# Substitutions in an antibody Fv against arsenate reductase

The starting design was an antibody Fv modelled against arsenate reductase (glutaredoxin) from the FCB group. All structures and effects on binding were computed rather than measured, so they may be mistaken.

Target: MIKIYHNSRCGKSRECLAFLEDSGKEFEVIKYLENVPTLNELKSIIEKLNIKPIELVRQKEKIWIENFKNKTMSEDEIIQAMISSPILIERPIIVNGNKAVIARPLENALTIL

Starting design: VH: EVQLQQSGAELARPGASVKLSCKASGYTFTRYVMQWVKQRPGQGLEWIGAILPGFGITRYIQNFKGKATLTADKSSSTAYMQLSSLASEDSAVYYCARRNSRTVRVRKDYWGQGTSVTVSS VL: DIVMTQSPASLSMAIGEKVTIRCITSTDDDLTVNWYQQKPGEPPKLLISETSTRVPGVPSRFSSSGYGTDFVFTIENMLSEDVADYYCLQNLLLPGTFGGGTKLEIK

A model of the two together, with the target as the first chain:
Amino acid sequence: MIKIYHNSRCGKSRECLAFLEDSGKEFEVIKYLENVPTLNELKSIIEKLNIKPIELVRQKEKIWIENFKNKTMSEDEIIQAMISSPILIERPIIVNGNKAVIARPLENALTIL
Amino acid sequence: EVQLQQSGAELARPGASVKLSCKASGYTFTRYVMQWVKQRPGQGLEWIGAILPGFGITRYIQNFKGKATLTADKSSSTAYMQLSSLASEDSAVYYCARRNSRTVRVRKDYWGQGTSVTVSS
Amino acid sequence: DIVMTQSPASLSMAIGEKVTIRCITSTDDDLTVNWYQQKPGEPPKLLISETSTRVPGVPSRFSSSGYGTDFVFTIENMLSEDVADYYCLQNLLLPGTFGGGTKLEIK
Repeated sequence: MIKIYHNSRCGKSRECLAFLEDSGKEFEVIKYLENVPTLNELKSIIEKLNIKPIELVRQKEKIWIENFKNKTMSEDEIIQAMISSPILIERPIIVNGNKAVIARPLENALTIL
Repeated sequence: EVQLQQSGAELARPGASVKLSCKASGYTFTRYVMQWVKQRPGQGLEWIGAILPGFGITRYIQNFKGKATLTADKSSSTAYMQLSSLASEDSAVYYCARRNSRTVRVRKDYWGQGTSVTVSS
Repeated sequence: DIVMTQSPASLSMAIGEKVTIRCITSTDDDLTVNWYQQKPGEPPKLLISETSTRVPGVPSRFSSSGYGTDFVFTIENMLSEDVADYYCLQNLLLPGTFGGGTKLEIK
């Protein structure tokens, strides 16, 4: 089952959702600001993305700058920050089985679909 | 090396159709969006549309809906644009261009050399 | 369709002067903007991608920044070789849109 972690206020997330709708593939929409990933879910996503947790963080967000920038943080602490403040999670994320991408741009999704 | 090779100049009459081609090489054709751009003599650049060749999904600027039709042939790595119901305002140079990926450091932009279309009575 | 409003439409500058070109988007959709240079008879040449990333080989006198809806392209110390047409493009979201262009000339 393909999953898209979606933010409807993000133009790139909307573009990716429209692509999936046009593709004819089955998928599930996860509105991660309303249904926040569990710690284990986010860790699994990061592992599938094959990135360091800091690379998933939207580091220009005010919340990050004011509360977390300039702190020495473990990877688990970074992941917990994203769980506590889900706006920090980069989007959209496409998960297909054991593979995941950040679809910025949309072309990244083509590698796993 | 990435190359986009466009078909040759077209001379057409009003009301006719032409089909332009853009052959891609040096990369995986189905993994990148292909865009088409119009430029009339002495005028600016106009974005026409794009195709995602792996899925055949297209997007058009509103003004080109019904005028341009984008297709792709995966087996030949060739993108096509058909222009229908040609009029004098369709006389222009038409470019194909691969969209730059945000997640890859951009080393160079990739544009075809352009195809001139002349519509005359 | 997203509208890209580029200004000025034309600009005459002396050698050594600073050139400033602006592009305003019709929506704040977390966009990035590319900047192109075009000389007569040539296809456009990408100078700056993703708002601020200079393409390798592009001189450091070219720069750009922006956030939200306002994007600015700058040439420090204009040279005669910089005479060209310049365009902003957003194509992060499809369909893409060019700005109307800026003709840069020597005064």

Numbering is sequential along each chain. Antibody residues are labelled VH or VL, and unlabelled residues belong to the target.

VH CDR-H2 covered a largely hydrophobic helical patch around Phe19, Leu106 and Leu110, while VH Arg59 and VH Arg99 formed salt bridges with Asp22 and Glu107. VL faced a more basic region, with VL Asp29 paired to Arg14 and VL Asp30 to Arg91 and Arg104. Its CDR-L3 leucines lay along Gly11, Lys12 and Glu15.

## VH I57L

VH I57L was predicted to weaken binding relative to the start. The isoleucine had rested against Phe19 and Asp22, but the leucine candidate could not be placed reliably. Since the residues are isomers, side-chain shape may have mattered.

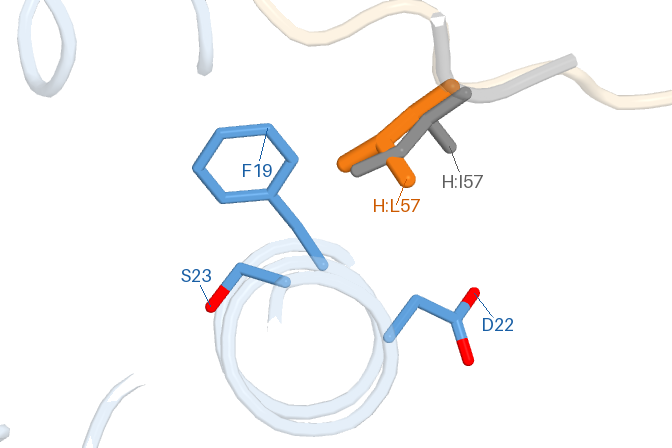
VH I57L near target Phe19, Asp22 and Ser23, with the old side chain gray, the new one orange and target residues blue. Here and below, any dashes link polar atoms that lie close in one sampled model; only those that persist from model to model count as bonds in the text.

## VH R31F + F55G

VH R31F + F55G ranked lower than the start. VH Arg31 had only grazed the target, whereas VH Phe55 had covered Phe19, Ser23, Lys25 and Leu110. Losing that ring is a plausible cause, though the pose was uncertain and the substitutions were not separated.

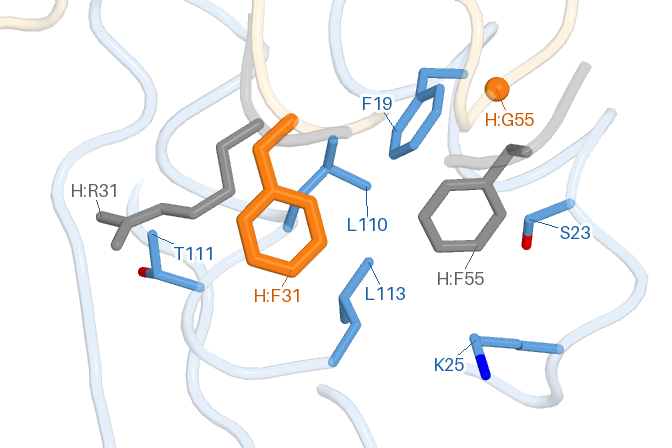
VH R31F + F55G with target Phe19, Ser23, Lys25, Leu110, Thr111 and Leu113.

## VH I57S + VL L94K

VH I57S + VL L94K was expected to reduce affinity sharply. Serine offered little to replace the packing of VH Ile57 on Phe19. Lysine added a positive charge where the VL Leu94 backbone had hydrogen-bonded to Glu15, but no dependable pose showed what it did there.

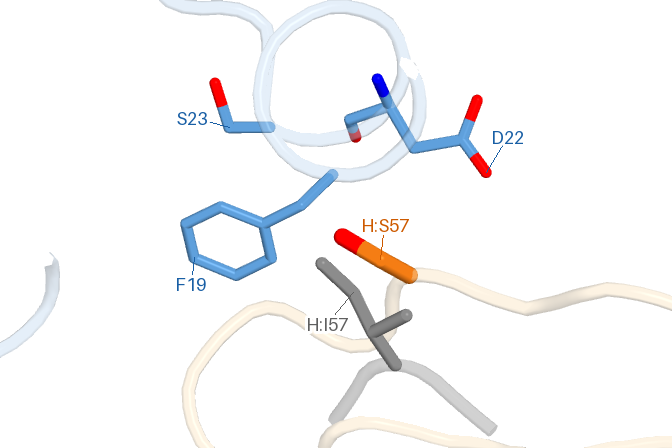
VH I57S beside target Phe19, Asp22 and Ser23.

## VH F55Y + R99K

The conservative pair VH F55Y + R99K was predicted to be harmful. It added a hydroxyl to the ring on the Phe19 patch and swapped the guanidinium paired with Glu107 for an amine. Either could have disturbed the fit, and the model was too uncertain to say which.

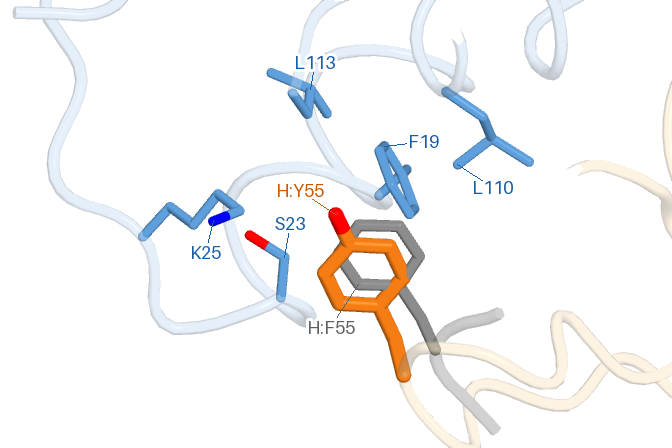
VH F55Y among target Phe19, Ser23, Lys25, Leu110 and Leu113.

## VH R99P + VL L94S

With VH R99P + VL L94S, the candidate ranked far lower, and its placement was unresolved. Proline could not keep the Glu107 salt bridge and might have distorted CDR-H3. Serine could in principle retain the backbone bond to Glu15, but its effect was not isolated.

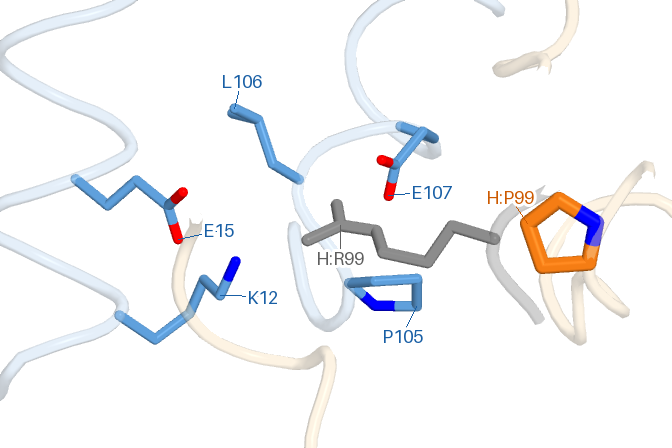
VH R99P with target Lys12, Glu15, Pro105, Leu106 and Glu107.

## VH V33A + L52M

VH V33A + L52M was predicted to weaken binding. Alanine shortened a side chain that had touched Glu107, and flexible methionine replaced the branched leucine on Phe19 and Leu106. Looser packing was possible, but there was no trustworthy pose to confirm it.

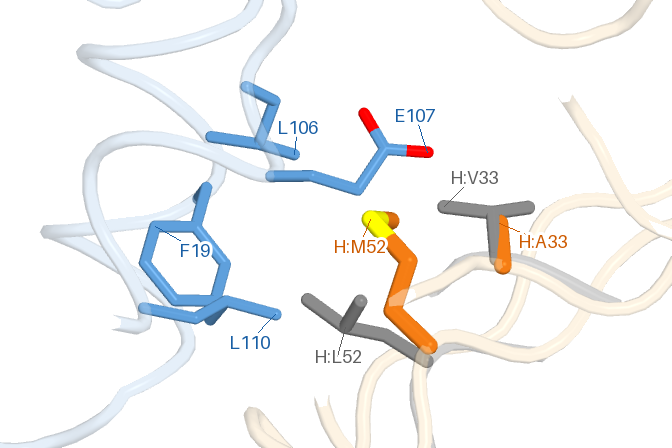
VH V33A + L52M laid onto the earlier design's pose, with target Phe19, Leu106, Glu107 and Leu110.

## VL D29S

VL D29S ranked lower, leaving the start as the running best. The aspartate had lain against Gly11 and paired with Arg14. Although the new contacts were undetermined, neutral serine cannot form a salt bridge, which suggested that the charge was useful.

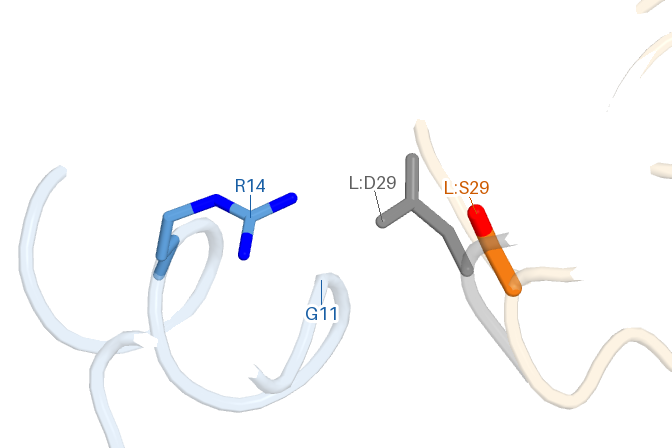
VL D29S next to target Gly11 and Arg14.

## VL L92D

VL L92D was expected to enhance affinity greatly and became the running best. The leucine had packed against Lys12 and hydrogen-bonded to it through the backbone. Aspartate kept the packing and formed a salt bridge in place of that bond, probably a better match for a lysine in this basic region. Elsewhere, VH Ile57 reached Ser23 and VL Asp29 gained a hydrogen bond to the Gly11 backbone.

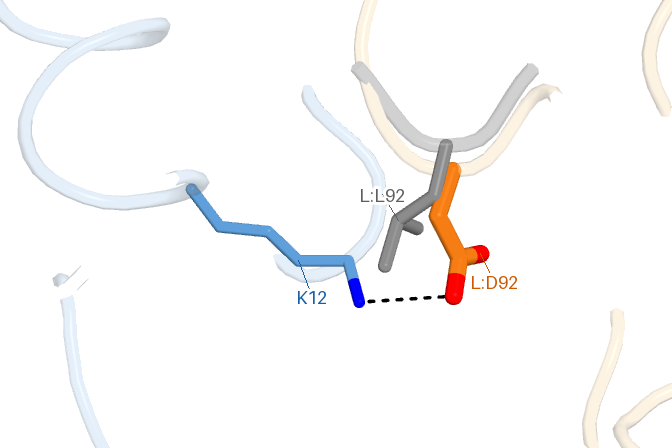
VL L92D beside target Lys12.

## VH R31L + VL L94G

VH R31L + VL L94G was predicted to be very harmful relative to the new running best. VH Arg31 had by then settled against Thr111, and the VL Leu94 backbone still bonded to Glu15. Glycine may have loosened CDR-L3, but the complex was too poorly defined to assign a cause.

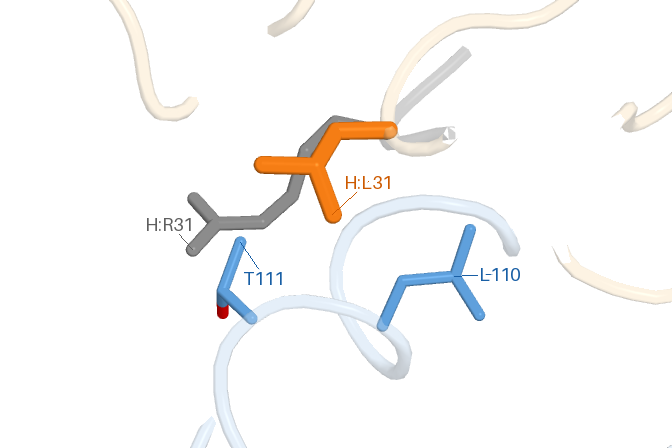
VH R31L near target Leu110 and Thr111.

## VH L52Q + VL D92F

VH L52Q + VL D92F ranked far lower and gave no reliable structure. Glutamine brought a polar amide to the position facing Phe19, Leu106 and Leu110, while phenylalanine removed the charge paired with Lys12. Both plausibly suited their surroundings less well.

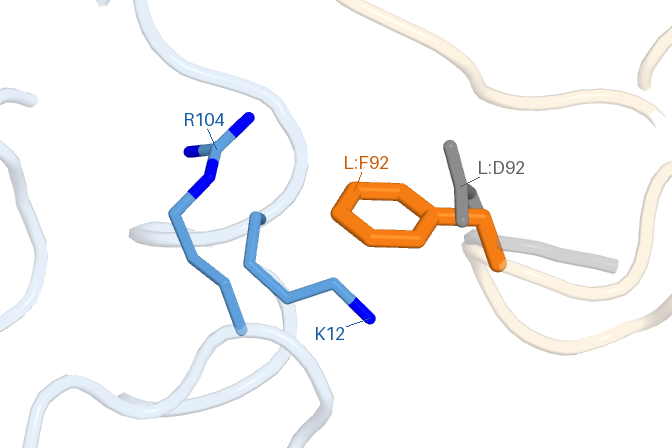
VL D92F with target Lys12 and Arg104.

## VH R31Y + F55Q

VH R31Y + F55Q was expected to reduce affinity. VH Tyr31 leaned on Thr111 as the arginine had. VH Gln55 kept Phe19 but lost Ser23, Lys25 and Leu110, making the smaller footprint the likelier explanation.

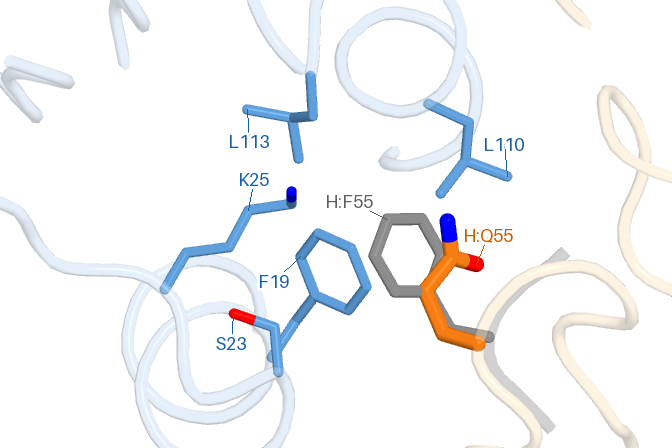
VH F55Q with target Phe19, Ser23, Lys25, Leu110 and Leu113.

## VH L52I + V104E

VH L52I + V104E was predicted to be helpful, and both substitutions were carried forward. VH Ile52 stayed on Phe19 and Leu110 but gave up Leu106. Neither valine nor glutamate at VH 104 touched the target consistently. The contacts did not explain the gain, and neither substitution could be credited alone.

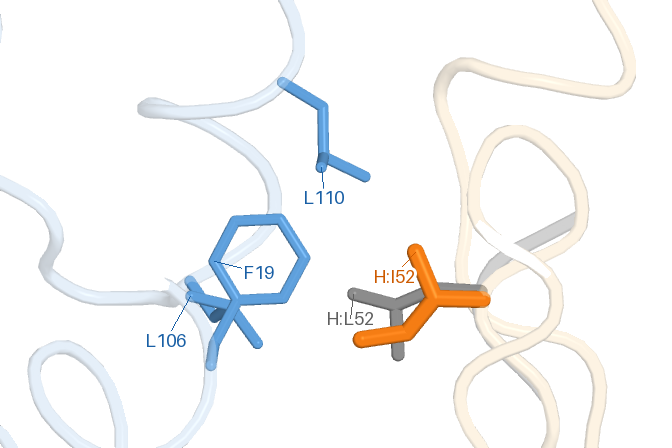
VH L52I among target Phe19, Leu106 and Leu110.

## VH R59N + R99H

VH R59N + R99H was predicted to weaken binding considerably. VH Asn59 no longer held Asp22, and VH His99 met Glu107 with a hydrogen bond and packing instead of a salt bridge. The VL Asp29 bridge to Arg14 and the VH Val33 backbone bond to Glu107 also disappeared, and VL Asp30 came near the like-charged Glu90. New hydrogen bonds to Arg104 apparently did not compensate.

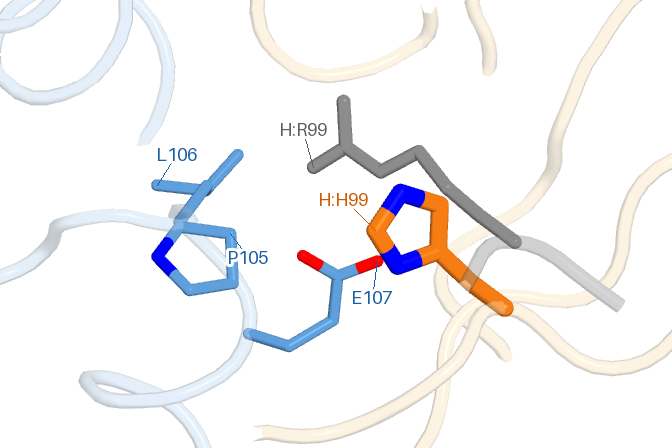
VH R99H beside target Pro105, Leu106 and Glu107.

## VH F55Q + R99A

VH F55Q + R99A ranked far below the running best. VH Gln55 again touched only Phe19, and VH Ala99 lost steady contact with the target. The drop exceeded that of the earlier VH F55Q candidate, consistent with an added cost from losing the Glu107 salt bridge, although the backgrounds differed.

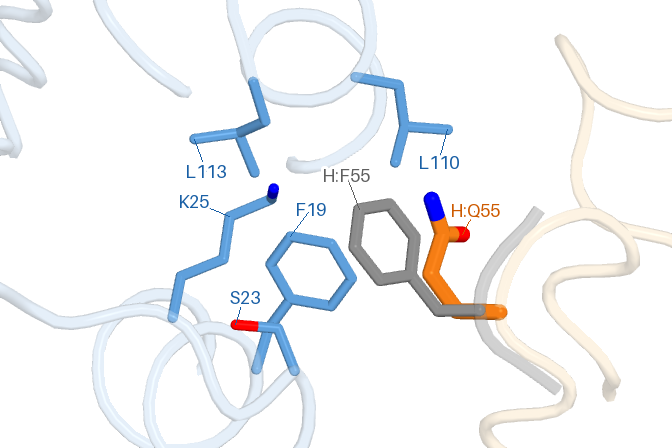
VH F55Q near target Phe19, Ser23, Lys25, Leu110 and Leu113.

## VH V33I + S101T

VH V33I + S101T was predicted to strengthen binding and became the running best. VH Ile33 still packed on Glu107, though without the backbone hydrogen bond. VH Thr101 also packed there, whereas the serine had only brushed Asn108. The added bulk around Glu107 may have outweighed the loss of that bond and of one from the VL Asp30 backbone to Lys12, but the substitutions were only assessed together.

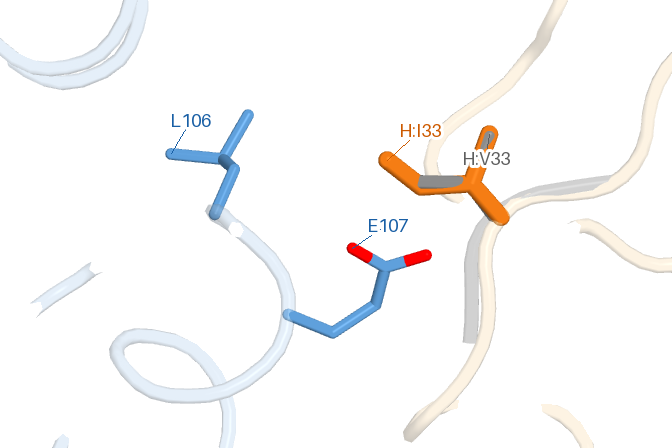
VH V33I next to target Leu106 and Glu107.

## VH I52Q + VL D30S

A large reduction in affinity was expected for VH I52Q + VL D30S. VH Gln52 kept the contacts with Phe19 and Leu110, but set a polar group against hydrophobic surface. VL Ser30 lost the salt bridge to Arg104. Either change could have been costly, despite renewed packing of VL Asp92 on Lys12.

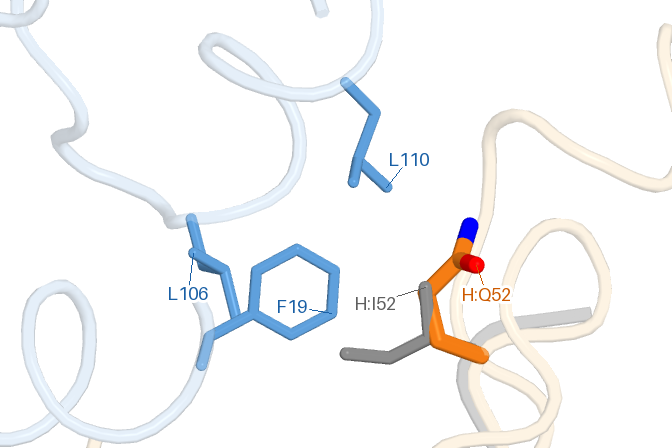
VH I52Q with target Phe19, Leu106 and Leu110.

## VH T101Y + VL L93N

VH T101Y + VL L93N ranked lower. VH Tyr101 lay on Pro105 instead of Glu107. VL Asn93 only skimmed Gly11 and Arg14, where leucine had packed along Gly11, Lys12 and Glu15. The lost packing seemed to outweigh added backbone hydrogen bonds and a new salt bridge from VH Arg99 to Glu15.

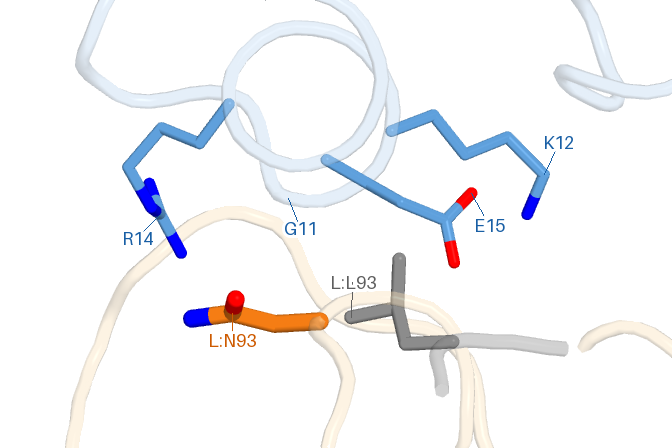
VL L93N along target Gly11, Lys12, Arg14 and Glu15.

## The final design

The overall best carried VH V33I + L52I + S101T + V104E and VL L92D. It ranked far higher than the start, and its interface was predicted with confidence.

Final design: VH: EVQLQQSGAELARPGASVKLSCKASGYTFTRYIMQWVKQRPGQGLEWIGAIIPGFGITRYIQNFKGKATLTADKSSSTAYMQLSSLASEDSAVYYCARRNTRTERVRKDYWGQGTSVTVSS VL: DIVMTQSPASLSMAIGEKVTIRCITSTDDDLTVNWYQQKPGEPPKLLISETSTRVPGVPSRFSSSGYGTDFVFTIENMLSEDVADYYCLQNDLLPGTFGGGTKLEIK

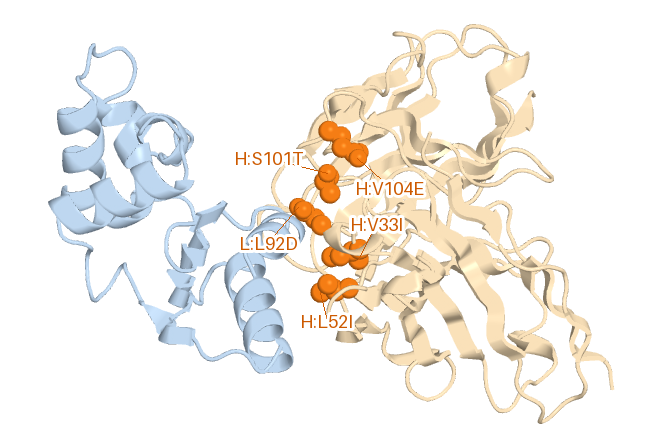
The final complex, with the target pale blue, the binder pale orange and side chains that differ from the start as orange spheres.

## What the target wants

The predictions favored acidic residues facing the target's basic side: VL Asp92 for Lys12, VL Asp29 for Arg14 and VL Asp30 for Arg104. Single substitutions supported the first two, with VL Asp92 giving the clearest gain. Opposite the target's acids, they favored VH Arg59 for Asp22 and VH Arg99 for Glu107, with β-branched VH Ile33 and VH Thr101 packed alongside the latter.

On the Phe19 and Leu110 patch, the predictions favored hydrophobic side chains of particular shapes: VH Ile52, VH Phe55 and VH Ile57. VL Leu93 supplied packing along the Lys12 helix, and VL Leu94 a backbone bond to Glu15.

The changes to avoid were removing salt-bridge partners and placing small or polar residues at those hydrophobic positions. Much of that evidence came from paired substitutions or uncertain poses, so it supports the overall pattern more firmly than any one residue.